Side-chain edits to an antibody Fv against a SiaC family protein

The target is a SiaC family regulatory phosphoprotein domain-containing protein from Bacteroidota.

Target sequence: MEKISIEPTKKSLEVECAPGYFKLSGNSILSDPRKFFKPIVEWVEVYVQQPEELTTIDLKLEYVDTASVQSVFDIMRMFKPLQEQDKEVAVNFYFEFDDPELLELGEIMEGRLGIKFNFIEYQ

Starting Fv, numbered sequentially along each chain: VH: QVQLVQSGAEVKKPGASVKVSCKAFGYTFLKAAIHWVRQAPGQGLEWVGWISPYSGETNYAQKFQGRVTMTRDTSISTAYMELSRLRSDDTAVYYCARQLLPLFGLDIWGQGTMVTVSS VL: DIQMTQSPSSVSASVGDRVTIACRASESVGFFLNWYQQRPGKAPQLLIYAADILHSGVPSRFSGSGSGTDFTLTINSLQPEDFATYYCQQALSNILTFGGGTKLEIK

Co-folded model of the target and the binder:
């Protein structure tokens, strides 16, 4: 599969899509988040047809608008079936020690998805 | 304690402008969006727009495009909403409200600023 | 813009009653739906976020349910302080929209 690598901006996420590795990091304050996420959704749709034995997912979100949170949630849901195929999905959700609201967001996502998250406090 | 404190009531004539301030206390101003919501007498809530205090980016309801400007001064933790070319149907209470993250709603509201537009 | 329709526009009820208020979105908002209570002469207050999570300090007689386009606020065993106007609000898009409100009055 072709990899996706998108550099971050002040308003848009860093994205890495590679076999076995998926990363979203930074800010998402977008007028059209569906357009930004469309190629990423399409990449994941293909990846989950022939996944690696281990898929590592890094979520290091800073400020994200609601439509971006919904897009992230929908993308994460696409990885759920891998666990039913005995493929390992390791989700690392990063949050700053002084950001309990971001931690709560991660916990809500974990509970609604039914995918175990590793919550990693930094700095 | 976390609060938003708004500037006082304004009486304006049609065609004038008004600038309402919203000062934040008790939290990190840069980490939360500020929304502006108005309510005409006896009417419902109407979203005007929002500003990111971190980036200064704004988004306005289509109805207000070209008439509203939202700004902030991060050195004094204050957001501003300026509405120009006022008309009588702009008479309303104008609220500022904080949103920590999009999922969490508008959890802290200012006390409101009555803006009356009359000839 | 995502349009939010509340029903009923008003409801008359007695203390101790159970009241339900409906909110419908013109397109799916997932679980990104909030409820606010506004007492006369006061600023609105956040009641429920994420469709069904009670904001800190909100009594357990309030509950939210729904996802996608159809949402309900329920007040069990209505109290005198609950007579207010209730607003739903979608928070999915970068343009927030409120429902028209439901005024809850003492019968």
């Amino acid at each position: 599969m072709e990899k996706i690598s998108i550099e971050p901006t002040k308003k848009s996420l860093e994205v890495e899509c590679a076999p076995g590795y998926f990363k979203l990091s930074g800010n998402s304050i977008l007028s059209d988040p569906r357009k930004f996420f469309k190629p990423i959704v399409e990449w994941v749709e293909v990846y989950v047809q022939q996944p690696e034995e281990l898929t590592t997912i890094d979520l290091k979100l800073e400020y994200v608008d609601t439509a971006s949170v919904q897009s992230v949630f929908d993308i994460m849901r696409m990885f759920k079936p891998l666990q039913e195929q005995d493929k390992e999905v390791a989700v690392n959700f990063y949050f700053e020690f002084d950001d309990p609201e971001l931690l709560e967001l991660g916990e809500i996502m974990e509970g609604r998805l039914g995918i175990k998250f590793n919550f990693i406090e930094y700095q | 304690q976390v609060q938003l404190v708004q500037s006082g009531a304004e009486v304006k004539k049609p065609g004038a402008s008004v600038k309402v301030s919203c000062k934040a206390f008790g939290y990190t101003f840069l980490k939360a969006a500020i929304h502006w919501v108005r309510q005409a007498p006896g009417q419902g809530l109407e979203w005007v727009g929002w500003i990111s205090p971190y980036s200064g980016e704004t988004n306005y309801a289509q109805k207000f495009q070209g008439r509203v400007t939202m700004t902030r001064d991060t050195s004094i933790s204050t957001a501003y909403m300026e509405l120009s070319r006022l008309r009588s149907d702009d008479t309303a209470v104008y609220y500022c409200a904080r949103q920590l993250l999009p999922l969490f709603g508008l959890d802290i509201w200012g006390q409101g600023t009555m803006v009356t537009v009359s000839s | 813009d995502i349009q939010m329709t509340q029903s009923p526009s008003s409801v008359s009820a007695s203390v101790g009653d159970r009241v339900t208020i409906a909110c419908r979105a013109s397109e799916s908002v997932g679980f990104f739906l909030n409820w606010y209570q506004q007492r006369p002469g006061k600023a609105p207050q956040l009641l429920i976020y994420a469709a069904d999570i009670l904001h800190s300090g909100v009594p357990s007689r309030f509950s939210g349910s729904g996802s996608g386009t159809d949402f309900t606020l329920t007040i069990n065993s209505l109290q005198p302080e609950d007579f207010a106007t209730y607003y739903c609000q979608q928070a999915l898009s970068n343009i927030l929209t409120f429902g028209g409100g439901t005024k809850l009055e003492i019968k």

All structures and binding effects described here are computed, and none has been measured.

Step 1 makes VH Ser55→Asp and VH Phe104→Arg. Ser55 grazes target Ile29, while Phe104, in CDR-H3, lies against target Glu101 and Glu104. With these edits, predicted binding is comparable, and the starting design remains the parent. Asp55 grazes target Lys11, and Arg104 forms a salt bridge with target Glu104, which may merely offset the lost aromatic packing.

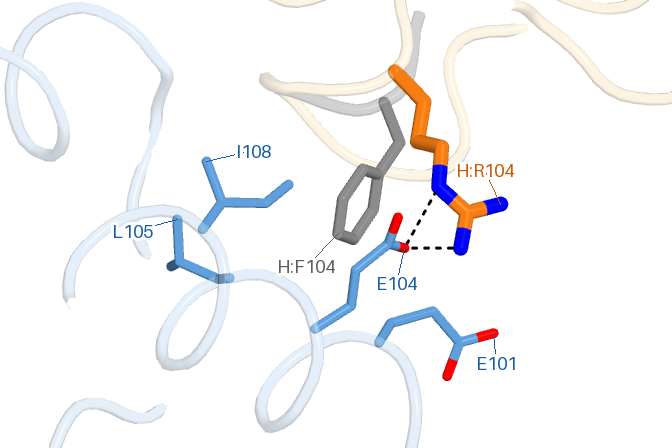
VH Phe104→Arg, with the old side chain gray, the new one orange, and target Glu101, Glu104, Leu105 and Ile108 blue. In every panel, a dashed line is a polar contact in that particular model; only those that persist from model to model count as bonds in the text.

Step 2 makes VH Leu101→Tyr and VL Ile53→Leu. Leu101 contacts target Glu101 and Leu105, and Ile53 contacts target Ile108. Modelled binding deteriorates, and the edits are dropped. Leu53 still meets Ile108, but Tyr101 leaves Leu105 for target Leu102 and a hydrogen bond to target Asp99, possibly a poor exchange.

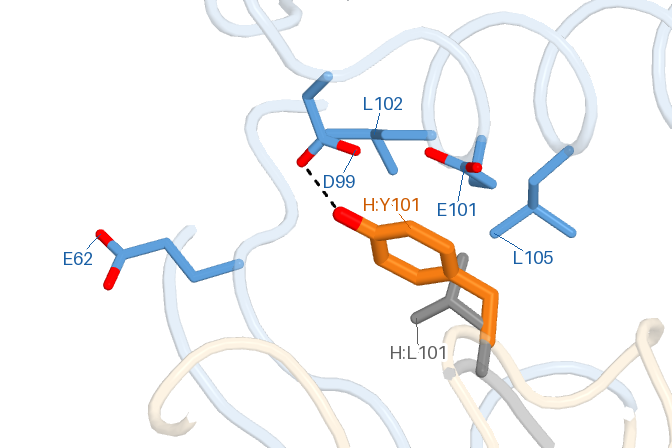
VH Leu101→Tyr near target Asp99, Glu101, Leu102 and Leu105.

Step 3 makes VH Leu100→His and VH Pro102→Glu in CDR-H3. Leu100 touches target Glu101, while Pro102 covers target Val64, Asp65 and Thr66, its backbone hydrogen-bonding to Thr66. The pair leaves the predicted interaction about as strong, so the parent stays. His100 gains a hydrogen bond to Glu101, perhaps compensating for Glu102, which only brushes target Leu105.

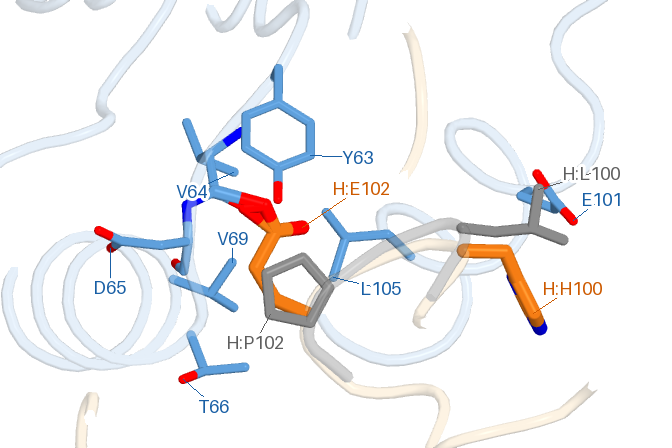
VH Leu100→His and Pro102→Glu near target Val64, Asp65, Thr66, Glu101 and Leu105.

Step 4 makes VH Phe104→Leu and VL Leu96→Phe. Phe104 rests on target Glu101 and Glu104, and Leu96, in CDR-L3, has no stable target contact. Predicted recognition is better in this variant, which becomes the parent. Leu104 keeps the Glu101 contact, Phe96 just reaches target Thr66, and VH Leu103 gains target Val69. Either edit may help seat CDR-H3.

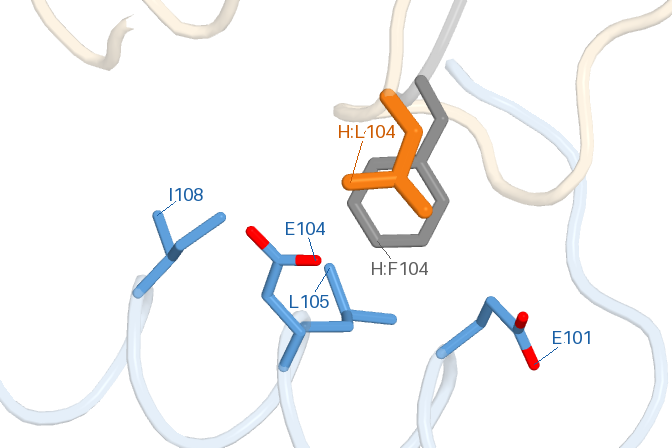
VH Phe104→Leu beside target Glu101, Glu104, Leu105 and Ile108.

Step 5 makes VH Leu100→Lys and VL Ile53→Gly, replacing residues that touch target Glu101 and Ile108, respectively. The variant is predicted to perform far worse than the parent and is discarded. Lys100 meets Glu101 without a salt bridge, and Gly53 loses contact. Removing the isoleucine's hydrophobic cover plausibly contributes, although VL Tyr49 now reaches Ile108.

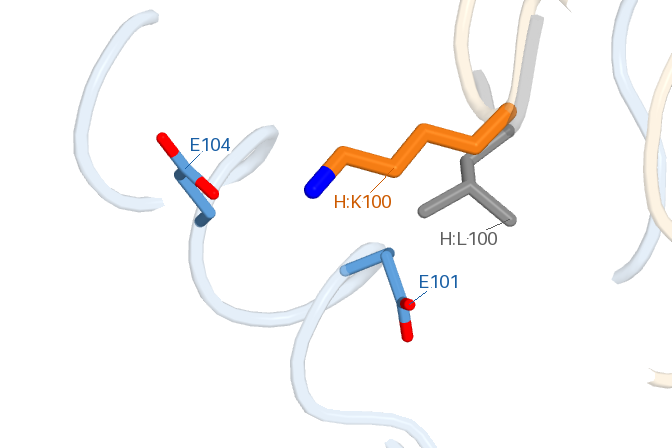
VH Leu100→Lys with target Glu101 and Glu104.

Step 6 makes VH Leu104→Lys and VL Ala50→Gln. Leu104 touches target Glu101, and the Ala50 backbone hydrogen-bonds to target Arg112. With both edits, binding is expected to be poorer, and the parent is kept. The backbone bond survives and Lys104 pairs with target Glu104, but VL Phe31 and Phe32 lose target Phe73 and Val69, respectively. The lost packing may outweigh the salt bridge.

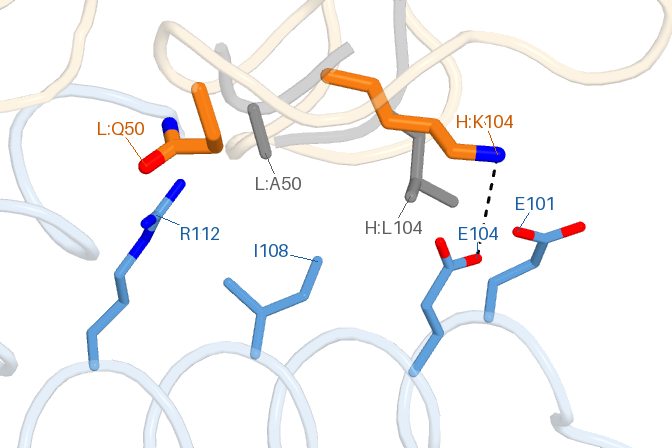
VH Leu104→Lys and VL Ala50→Gln with target Glu101, Glu104, Ile108 and Arg112.

Step 7 makes VH Leu30→Met and VH Pro102→Leu. Leu30, in CDR-H1, makes no lasting contact, whereas Pro102 sits on target Val64, Asp65, Thr66 and Val69. Computed binding deteriorates, and neither edit is retained. Met30 stays off the target, Leu102 only skims it, and neighbouring CDR-H3 contacts disappear. Leucine may fit this site less well than the compact proline.

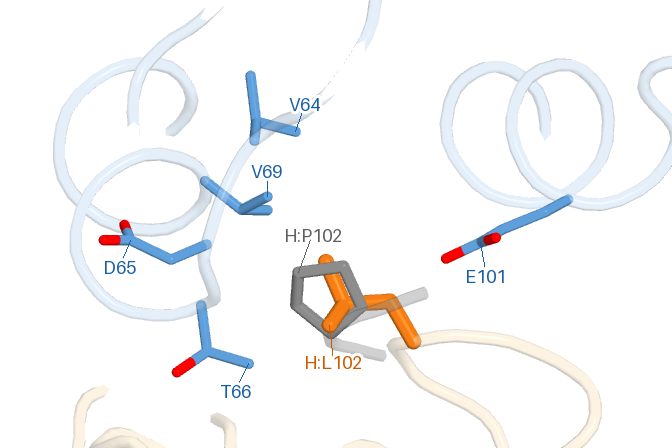
VH Pro102→Leu near target Val64, Asp65, Thr66 and Val69.

Step 8 makes VH Leu30→Ile and VH Leu104→His. Of the old residues, only Leu104 steadily touches the target, at Glu101. The pair strengthens the predicted interaction and gives the new parent. Ile30 and His104 lightly touch target Tyr63 and Glu104, respectively. VH Ser52 gains target Ile29, and VH Gln99 and the Pro102 backbone hydrogen-bond to target Thr66, suggesting an indirect benefit through loop positioning.

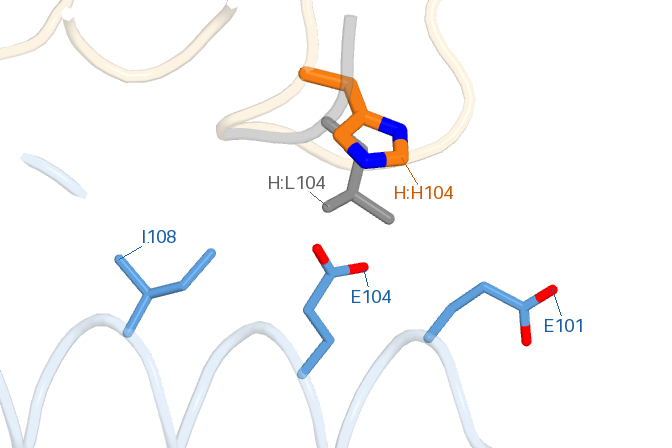
VH Leu104→His beside target Glu101, Glu104 and Ile108.

Step 9 makes VH Ser55→Ala and VH His104→Leu. Ser55 lies against target Lys11, and His104 grazes target Glu104. Modelled recognition is poorer, so the parent stands. Leu104 contacts target Glu101 and Glu104, but Ala55 only brushes target Ile29, and VH Tyr54 loses target Asn27 and Ile29. A loosened CDR-H2 is a plausible cause, though either edit could be responsible.

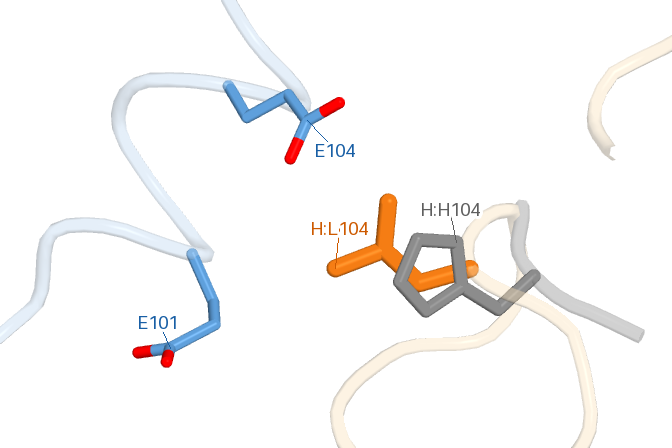
VH His104→Leu with target Glu101 and Glu104.

Step 10 makes VH Tyr54→Asp and VH Asn59→Ile in CDR-H2. Tyr54 spans target Lys10, Asn27, Ile29 and Tyr63, hydrogen-bonding to Asn27, while Asn59 grazes target Ser31. The variant performs far worse than the parent in the prediction and is dropped. Neither new residue holds a contact, and VH Ser52 and Glu57 lose Ile29. Aspartate probably cannot replace the broad aromatic surface.

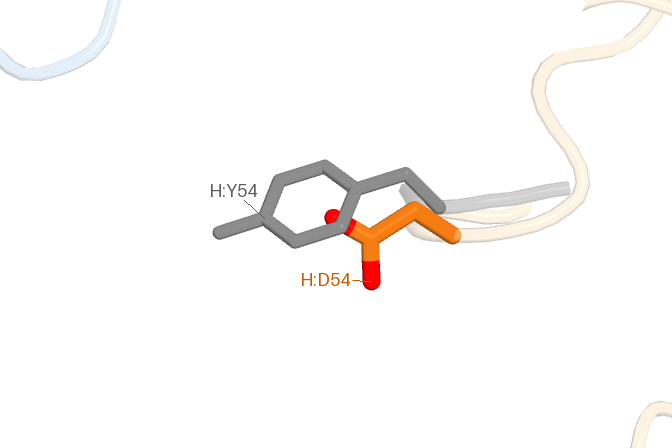
VH Tyr54→Asp, with the old binder overlaid on the new pose and no target residue near enough to draw.

Step 11 makes VH Pro102→Ser and VL Phe96→Gln. Pro102 covers target Val64 through Thr66 and Val69, and Phe96 grazes Thr66. With these edits, binding is expected to be far poorer, and both are rejected. Gln96 still grazes Thr66, while Ser102 hydrogen-bonds to the backbone of target Val64 and Asp65 but loses packing against both valines. That loss may matter here, although Glu102 is tolerated alongside His100 in step 3.

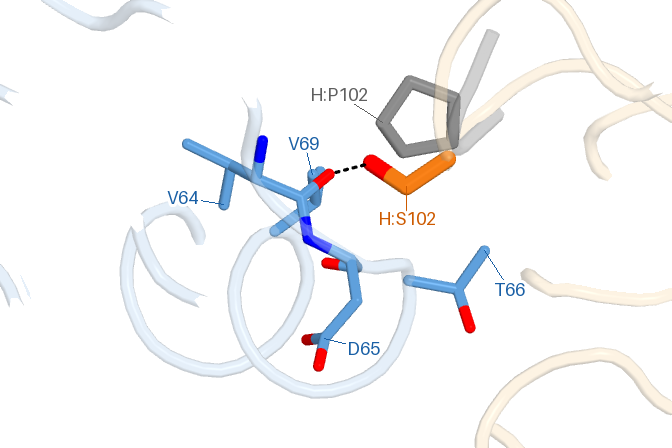
VH Pro102→Ser with target Val64, Asp65, Thr66 and Val69.

Step 12 makes VH Gln99→Leu and VL Ala91→Ser. Gln99 hydrogen-bonds to target Thr66, which Ala91 lightly touches. Predicted binding deteriorates, leaving the parent in place. Both new residues only graze Thr66, and its bond to the VH Pro102 backbone also disappears. The threonine likely favors a polar partner, which leucine cannot supply.

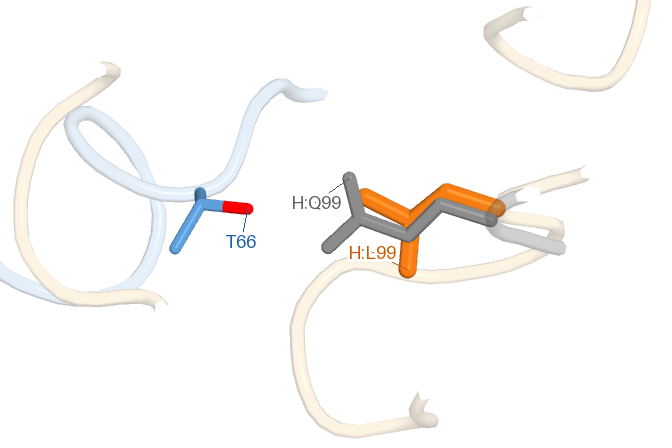
VH Gln99→Leu beside target Thr66.

Step 13 makes VH Ser55→Trp and VH Leu101→Tyr. Ser55 touches target Lys11, and Leu101 touches target Glu101 and Glu104. The pair weakens the modelled interaction and is set aside. Trp55 reaches target Lys10, Asn27 and Ile29, but VH Tyr54 loses its Asn27 hydrogen bond, and Tyr101 retains only Glu101. The larger rings may crowd their neighbours.

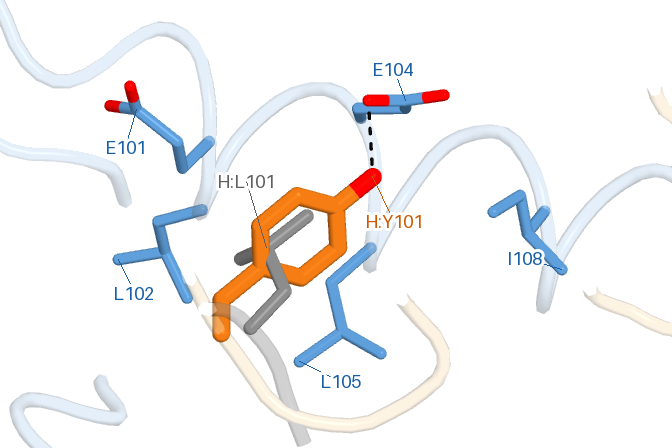
VH Leu101→Tyr near target Glu101, Leu102, Glu104 and Leu105.

Step 14 makes VH Glu57→Arg and VL Tyr49→Lys. Glu57 forms a salt bridge with target Lys11, and the framework residue Tyr49 hydrogen-bonds to target Glu104. Predicted recognition is far poorer, and the variant is discarded. Arg57 pairs with target Asp65 and Lys49 with Glu104, yet VH Pro102 loses its bond to target Thr66 and VH Leu103 leaves target Val69. The new salt bridges apparently repay neither these losses nor that of Lys11.

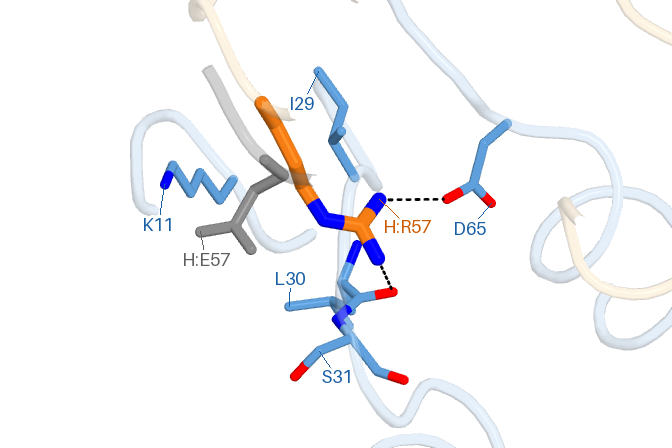
VH Glu57→Arg among target Lys11, Ile29, Leu30, Ser31 and Asp65.

Step 15 makes VH Glu57→Val and VH Leu103→His. Glu57 pairs with target Lys11, and Leu103 nestles against target Val69, Leu105 and Ile108. The variant is computed to perform far worse than the parent and is not kept. Val57 touches Lys11 without a charge pair, and His103 gives up Val69 while hydrogen-bonding to target Glu104. Both the missing salt bridge and a polar ring on a hydrophobic patch may be costly.

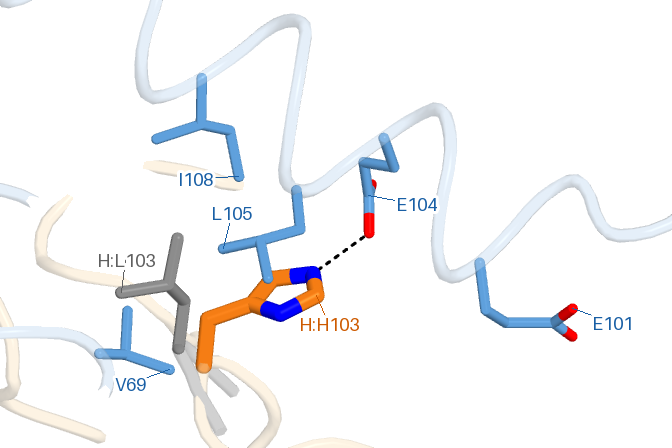
VH Leu103→His near target Val69, Glu104, Leu105 and Ile108.

The best design comes from step 8. It carries VH Leu30→Ile, VH Phe104→His and VL Leu96→Phe, has a confidently modelled interface, and is predicted to bind far better than the starting Fv.

Final sequence: VH: QVQLVQSGAEVKKPGASVKVSCKAFGYTFIKAAIHWVRQAPGQGLEWVGWISPYSGETNYAQKFQGRVTMTRDTSISTAYMELSRLRSDDTAVYYCARQLLPLHGLDIWGQGTMVTVSS VL: DIQMTQSPSSVSASVGDRVTIACRASESVGFFLNWYQQRPGKAPQLLIYAADILHSGVPSRFSGSGSGTDFTLTINSLQPEDFATYYCQQALSNIFTFGGGTKLEIK

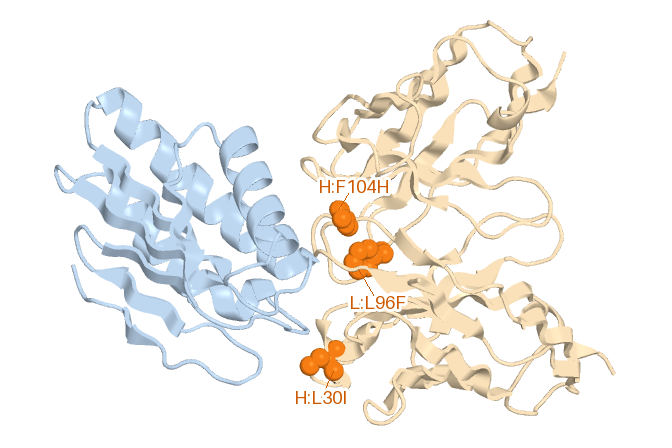
The final complex, with the target pale blue, the binder pale orange and the side chains that differ from the start as orange spheres.

Because the edits come in pairs, preferences at single positions remain inferences. In CDR-H3, the predictions favor a polar VH Gln99 and a compact Pro102 at target Thr66, leucines at VH 100 and 101 against target Glu101, and a hydrophobic VH Leu103 on target Val69, Leu105 and Ile108. In CDR-H2, they favor an aromatic VH Tyr54, a small polar Ser55 and an acidic Glu57 facing target Lys11. VL supplies aromatic packing through Phe31 and Phe32, Ile53 against target Ile108, Tyr49 bonded to target Glu104, and Asp52 paired with target Arg112.

The predicted gains come with lightly contacting residues, VH Ile30, VH His104 and VL Phe96, which seem to help this core settle. The predictions argue against bulky rings at VH 55 and 101, stripping side chains that provide packing, and adding positive charge simply to match the target's acidic residues, since no variant with a new lysine or arginine improves on its parent.